How does a small protein grip a surface that is part grease and part polar backbone? This site, on a nucleotidyltransferase family protein from an unclassified Xanthobacter, places hydrophobic and acidic side chains together on helices, with strands and a loop alongside. A binder has to cover the nonpolar parts while compensating any polar group it takes away from water.

Target sequence: MIDKIREAVRFWAASQPLVSEVWLFGSRAKGVSRPGSDVDLAIVISASGEGVRLAFWIENADRWKAELSRQLGLDVSVNHLDWSRSVGIVAEAVRKDGQRLYLRAGD

Starting design, an 82-residue helical minibinder: MTKLERIFLVKKEVAKLSDEDLEKARDAAYKVVKGEEVENEEAVELLRNALSIFNGGSPKVTDTDVQFIIFMVELVMNKRLQ

Structure prediction before any mutation:
Amino acid sequence: MIDKIREAVRFWAASQPLVSEVWLFGSRAKGVSRPGSDVDLAIVISASGEGVRLAFWIENADRWKAELSRQLGLDVSVNHLDWSRSVGIVAEAVRKDGQRLYLRAGD
Amino acid sequence: MTKLERIFLVKKEVAKLSDEDLEKARDAAYKVVKGEEVENEEAVELLRNALSIFNGGSPKVTDTDVQFIIFMVELVMNKRLQ
């Protein structure tokens, strides 16, 4: 199941110009998911400036959720991950139990 | 009012909260994003107030709006650690 999620995420992310990383976290990353569990994804945006990254998130997150949910056939939770923050509930969950599904090549 | 003006107002209003209230609002917002029930009425009110500022009183609240509140609360929390 995670391999199928990884393949769908990699295909999707390659078409999203500023998405630099996608992580799986939550119950599926911990190995305690049920077949109908949500897919919890954390998305890192590559842009200079925390405010710019947040603005990109706000403008795109609903569309990204819809696209990924359609491709996976599962409910997808799309979460903003910004590594520049010391306090971050999503970042802490990812550090603890996350699996990176996608890293944009280059640089 | 522009999106940037709303972002600034939310940040300004959130910055008035105590450390305890920041944590309450963030944790409530995270539960909402996860589809979980929030039983703390004070935390729900804090979240509702922040959302009202951000969406300009619109009755429709999206998961993205709630996640934005999480990030704004965390922005303030991070500044207090510096």

Every structure here is predicted, and every change in binding is computed from those structures rather than measured. Each mutant is built from the best design so far, the incumbent, and compared with it.

The first mutation, T64A, trims a threonine on binder helix 4 that rests against target Ile58 and hydrogen-bonds to Asp62. Predicted affinity is essentially unchanged, and the starting design stays. Alanine only grazes the target, so that hydrogen bond seems to be worth little, or a new contact between binder Thr62 and target Asp62 compensates.

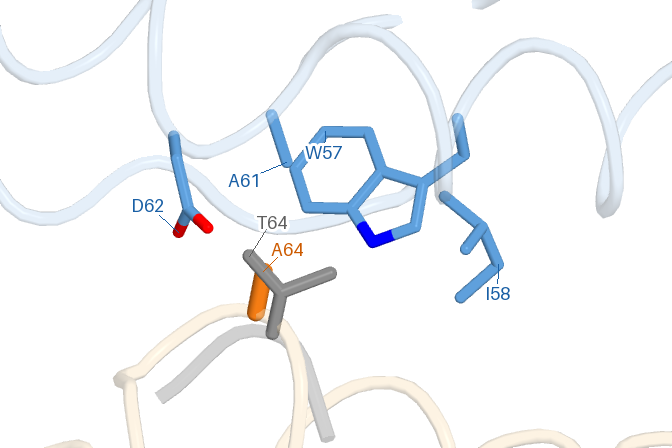
T64A beside target Trp57, Ile58, Ala61 and Asp62, with the old side chain gray, the new one orange and target residues blue. Each close-up shows one of several predicted models, with close polar atoms joined by dashes; the description keeps to bonds found in a majority of the models.

Farther along helix 4, L75I alters a leucine that hardly reaches target Glu50 and Arg85. The mutant is expected to be a stronger binder and becomes the incumbent. Isoleucine settles against both residues, perhaps because branching nearer the backbone puts its bulk where they can use it. Binder Ile7, Phe54 and Phe71 also gain contacts, although Phe71 loses a backbone hydrogen bond to target Arg85.

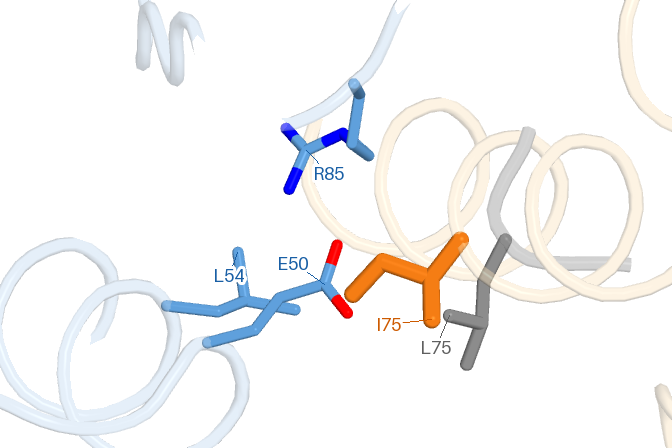
L75I with target Glu50, Leu54 and Arg85.

F71V removes a helix 4 aromatic ring that nestles among target Leu54, Trp57, Asn79, His80 and Val90. The calculation has no real preference, and Phe71 is retained. Of those partners, valine keeps only Leu54 and His80, while binder Ile7 picks up target Ile58. The contacts do not explain why losing so much packing costs so little.

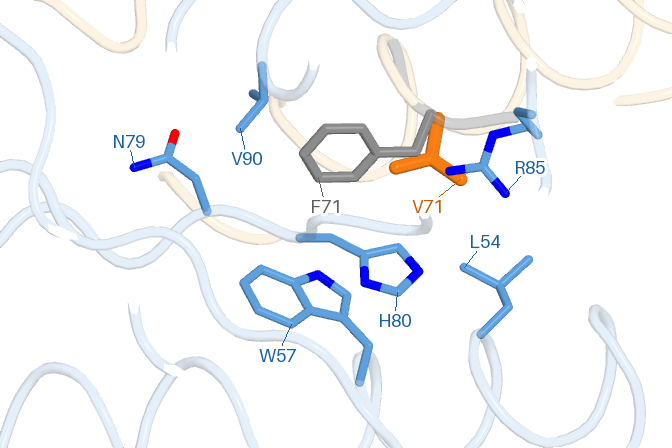
F71V among target Leu54, Trp57, Asn79, His80 and Val90.

M72F and N78G arrive together on helix 4. Met72 only brushes target Leu54, while Asn78 lies against the target loop at Arg85 and Val87, hydrogen-bonding to Ser86 and to the backbone of Ser86 and Val87. Predicted affinity falls sharply, and the binder cannot be placed reliably. Glycine gives up the amide and tends to destabilize helices, but the bulkier Phe72 could share the blame.

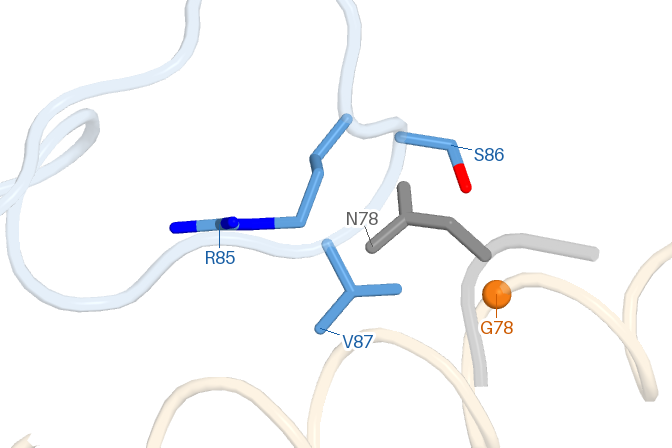
N78G beside target Arg85, Ser86 and Val87.

Another helix 4 pair is E74R with N78Q. Glu74 touches target Gly88 and hydrogen-bonds to the backbone of Ile89, next to the loop that Asn78 holds. The pair is strongly disfavored by the calculation, and no trustworthy complex emerges. Arginine swaps a hydrogen-bond acceptor for a positively charged donor, and glutamine moves the amide outward by one carbon. Either could spoil the fit.

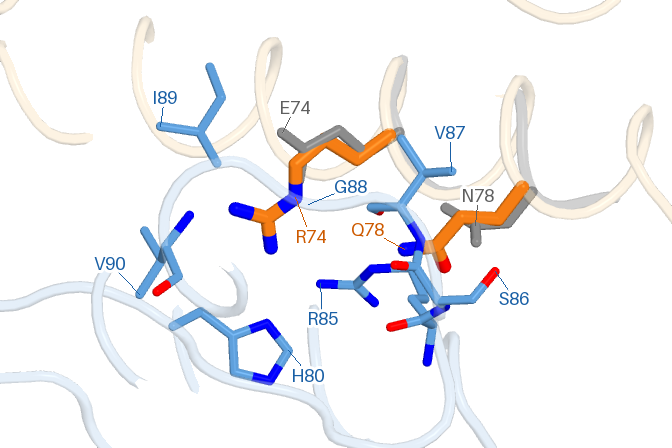
E74R and N78Q laid onto the incumbent's pose, near target His80 and Arg85 through Val90.

N78K changes only the asparagine bonded to target Ser86 and Val87. This mutant is expected to be a weaker binder, and its placement is uncertain. Lysine probably cannot reproduce the short amide's hydrogen bonds, and its charge may be unwelcome near target Arg85.

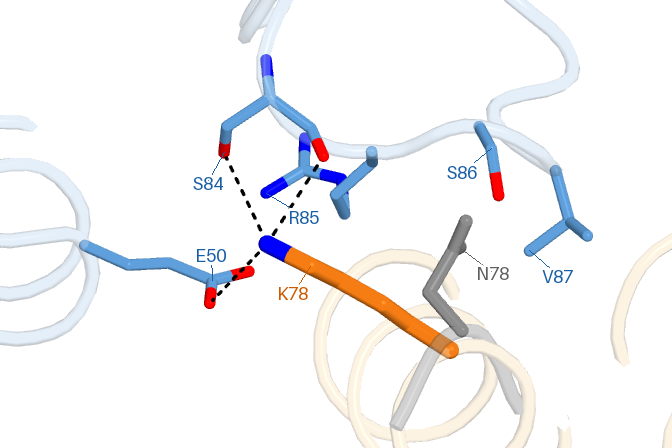
N78K with target Glu50 and Ser84 through Val87.

Q67H replaces a helix 4 glutamine that leans on target Trp57 and hydrogen-bonds to a strand, through Asn79 and the backbone of Val78. Predicted affinity falls. Histidine preserves the Trp57 and Asn79 interactions but misses Val78, suggesting that a rigid ring cannot bridge the strand's polar groups as the flexible amide does.

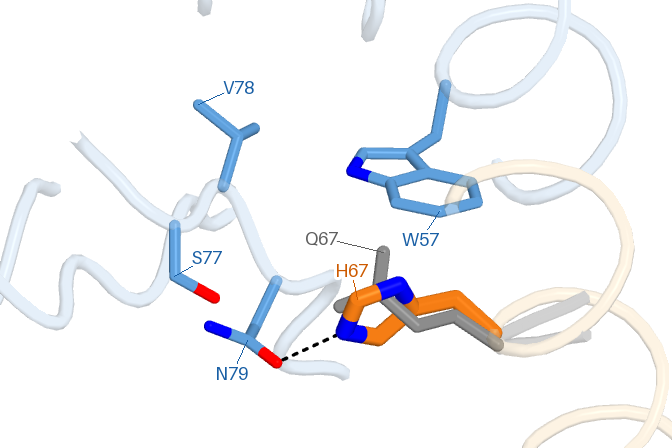
Q67H beside target Trp57, Ser77, Val78 and Asn79.

E74M puts a nonpolar side chain of similar length where glutamate meets target Gly88 and the Ile89 backbone. The result is expected to be a much weaker binder, with no dependable binding geometry. Methionine is a poor hydrogen-bond acceptor, so filling the space is apparently not enough.

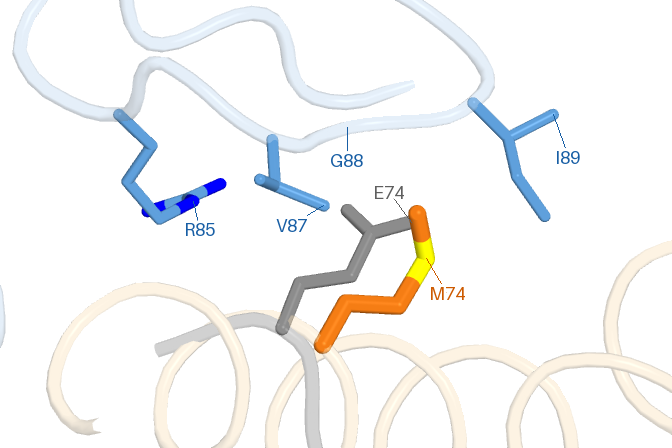
E74M laid onto the incumbent's pose, with target Arg85, Val87, Gly88 and Ile89.

E74Q turns the same carboxylate, the partner of target Ile89's backbone, into a neutral amide of nearly identical shape. Predicted affinity drops steeply, and again the complex is unresolved. Since glutamine can still accept hydrogen bonds, the charge itself probably matters. Target Ile89 begins a helical segment, where exposed backbone NH groups often welcome an anion.

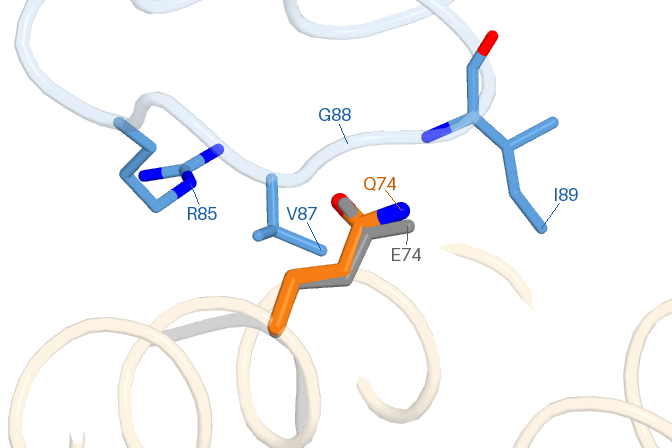
E74Q laid onto the incumbent's pose, with target Arg85, Val87, Gly88 and Ile89.

Over on binder helix 2, Y30W enlarges an aromatic residue that sits against target Ile89. The mutant is strongly favored by the calculation, and Trp30 joins Ile75 in the incumbent. The indole reaches both Ile89 and Val90, plausibly burying more hydrophobic surface. That appears to outweigh binder Asn78's loss of packing and backbone hydrogen bonding with target Val87.

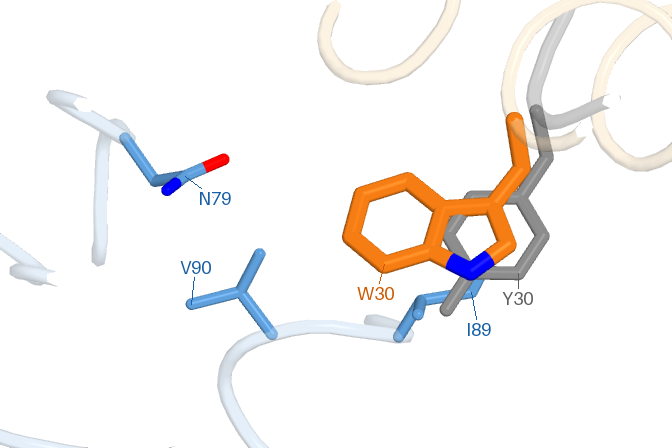
Y30W with target Asn79, Ile89 and Val90.

I7R and M72L alter helices 1 and 4, where Ile7 contacts target Ala55 and Met72 skims Leu54. Predicted affinity rises, and both mutations are carried forward. Arg7 forms a salt bridge with target Glu59, while Leu72 remains on the fringe. The charge pair is the more visible explanation, but neither mutation is tested alone.

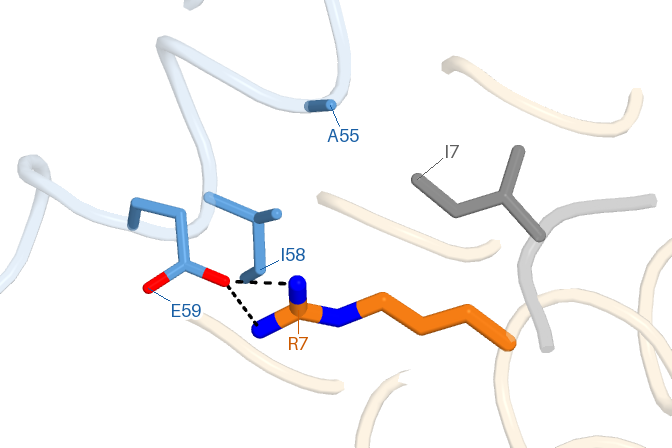
I7R near target Ala55, Ile58 and Glu59.

D65Q and Q67N both fall on helix 4. Asp65 has no consistent partner on the target, whereas Gln67 engages target Trp57, Val78 and Asn79. This mutant is expected to be a far weaker binder, and it finds no convincing docked position. Asparagine may be too short to reach the strand, though an effect of Gln65 cannot be excluded.

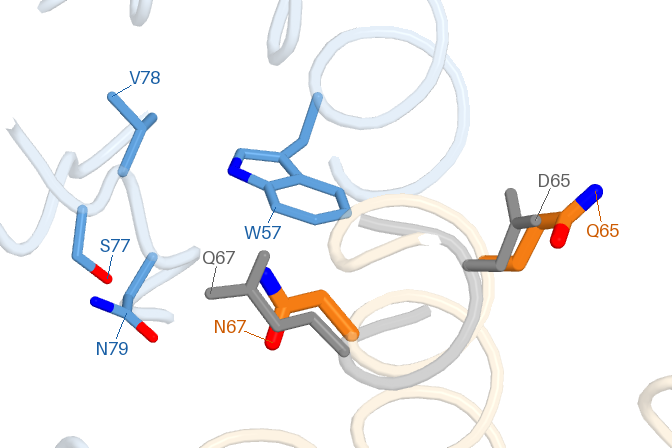
D65Q and Q67N laid onto the incumbent's pose, near target Trp57, Ser77, Val78 and Asn79.

F71V is now combined with N78D, changing both the ring beside target Leu54 and Trp57 and the amide bonded to Ser86. The combination is disfavored by the calculation. Asp78 keeps the loop contacts, but Val71 touches only target His80. The binder also loses Arg7's salt bridge and Gln67's bond to the target backbone, hinting at a shift across the interface that either mutation might cause.

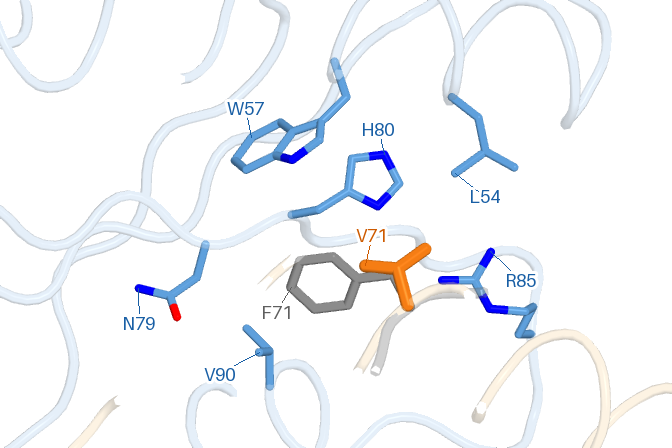
F71V in the double mutant, with target Leu54, Trp57, Asn79, His80 and Val90.

Back on binder helix 2, R26I exchanges an arginine lying against target Ile89 for a branched hydrophobic residue. The calculation heavily disfavors it and cannot settle on a bound arrangement. Isoleucine may lack the reach of arginine's long chain, or the arginine may help organize the binder's own surface. A nonpolar partner does not automatically call for a nonpolar replacement.

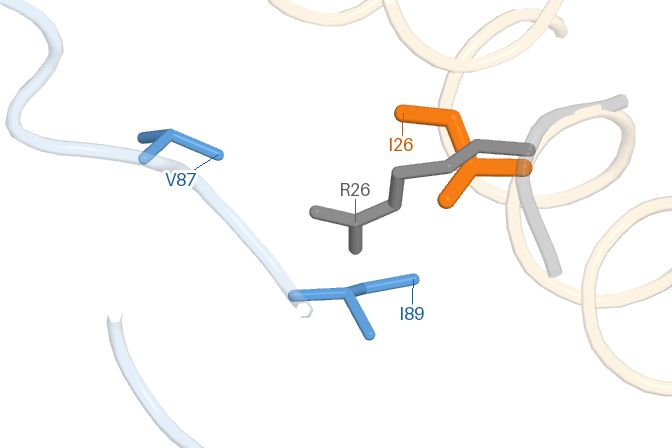
R26I laid onto the incumbent's pose, with target Val87 and Ile89.

N78D alone puts a negative charge where asparagine meets target Arg85, Ser86 and Val87. Predicted affinity falls a long way, a larger setback than with F71V alongside. The local contacts survive, so they do not explain it. Elsewhere, binder Asp63 gains a salt bridge to target Lys65, but Arg7 loses its own and binder Arg26 leaves target Ile89. One possibility is that the loop cannot repay the cost of stripping water from a charged group here.

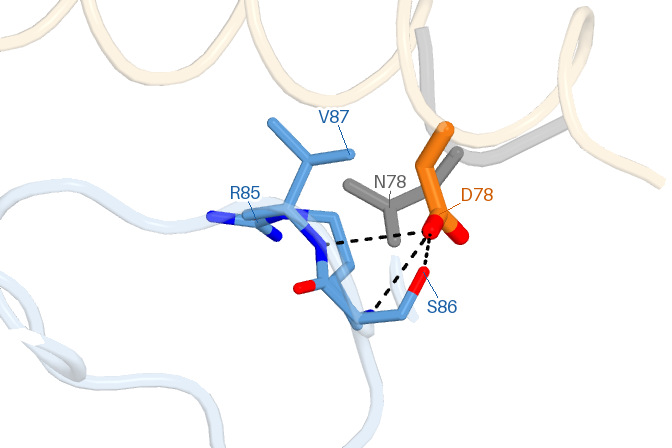
N78D beside target Arg85, Ser86 and Val87.

F71V returns by itself, now in a binder carrying Trp30, Arg7 and Leu72. The ring it removes still contacts target Leu54, Trp57, Asn79, His80 and Val90. This time the mutant is expected to be a weaker binder. Valine holds only His80, and although binder Leu4 gains contacts, binder Arg7, Arg26 and Phe54 lose theirs. The ring may help seat this version of the binder, which would explain why a once neutral mutation now has a cost.

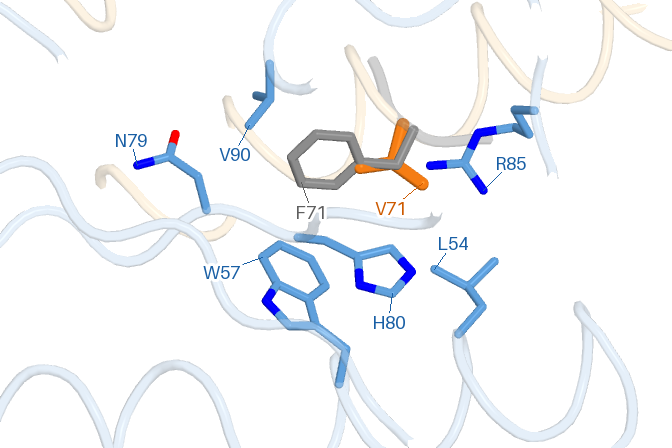
F71V as a single mutation, with target Leu54, Trp57, Asn79, His80 and Val90.

T64A and Q67N shorten two helix 4 side chains that both touch target Trp57. Thr64 also hydrogen-bonds to target Asp62, and Gln67 to the strand at Val78 and Asn79. Predicted affinity plunges, leaving no reliable complex to inspect. T64A was neutral in the starting design, and both pairs containing Q67N fare badly, so suspicion falls on the shorter amide, though Q67N is never isolated.

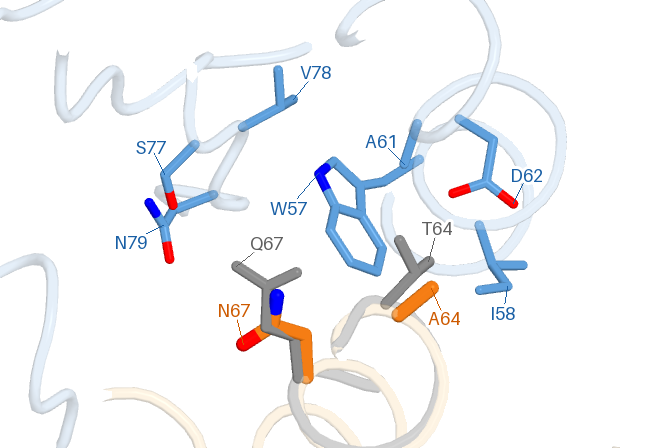
T64A and Q67N laid onto the incumbent's pose, near target Trp57, Asp62, Val78 and Asn79.

The best design overall carries I7R, Y30W, M72L and L75I. It is expected to be a much stronger binder than the starting design, and its interface is modelled with confidence.

Final design: MTKLERRFLVKKEVAKLSDEDLEKARDAAWKVVKGEEVENEEAVELLRNALSIFNGGSPKVTDTDVQFIIFLVEIVMNKRLQ

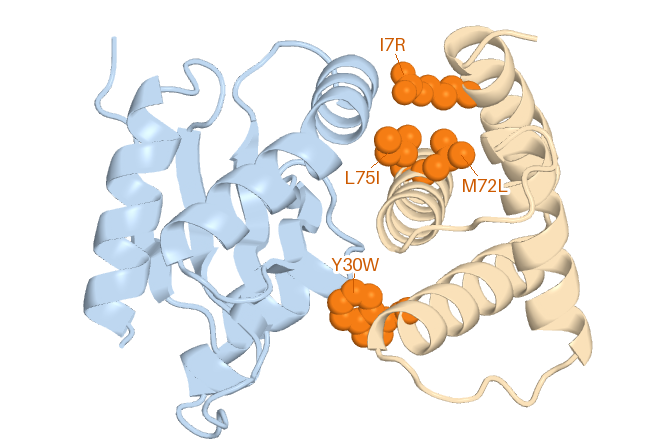
The whole final complex, with the target pale blue, the binder pale orange and the side chains that differ from the start as orange spheres.

What the predictions favor against this target is a helix with a hydrophobic middle and closely fitted polar groups on either side. On binder helix 4, Phe68, Phe71 and Ile75 cover the patch around target Leu54, with isoleucine preferred to leucine at 75. Binder Gln67 reaches the strand, Glu74 offers a carboxylate to the backbone of target Ile89, and binder Asn78 fits a short, neutral amide against the Ser86 loop. From helix 2, the calculation prefers a broad tryptophan at 30 over target Ile89 and Val90, with arginine kept at 26. An arginine at 7 facing target Glu59 is favored too, at least together with Leu72.

The changes to avoid, by the same predictions, are removing the charge at binder position 74, adding either charge at 78, replacing the glutamine at 67, putting isoleucine at 26, and shrinking Phe71 once the other gains are in place. Where the binder meets target backbone, even a substitute of nearly the same shape can carry a large predicted cost.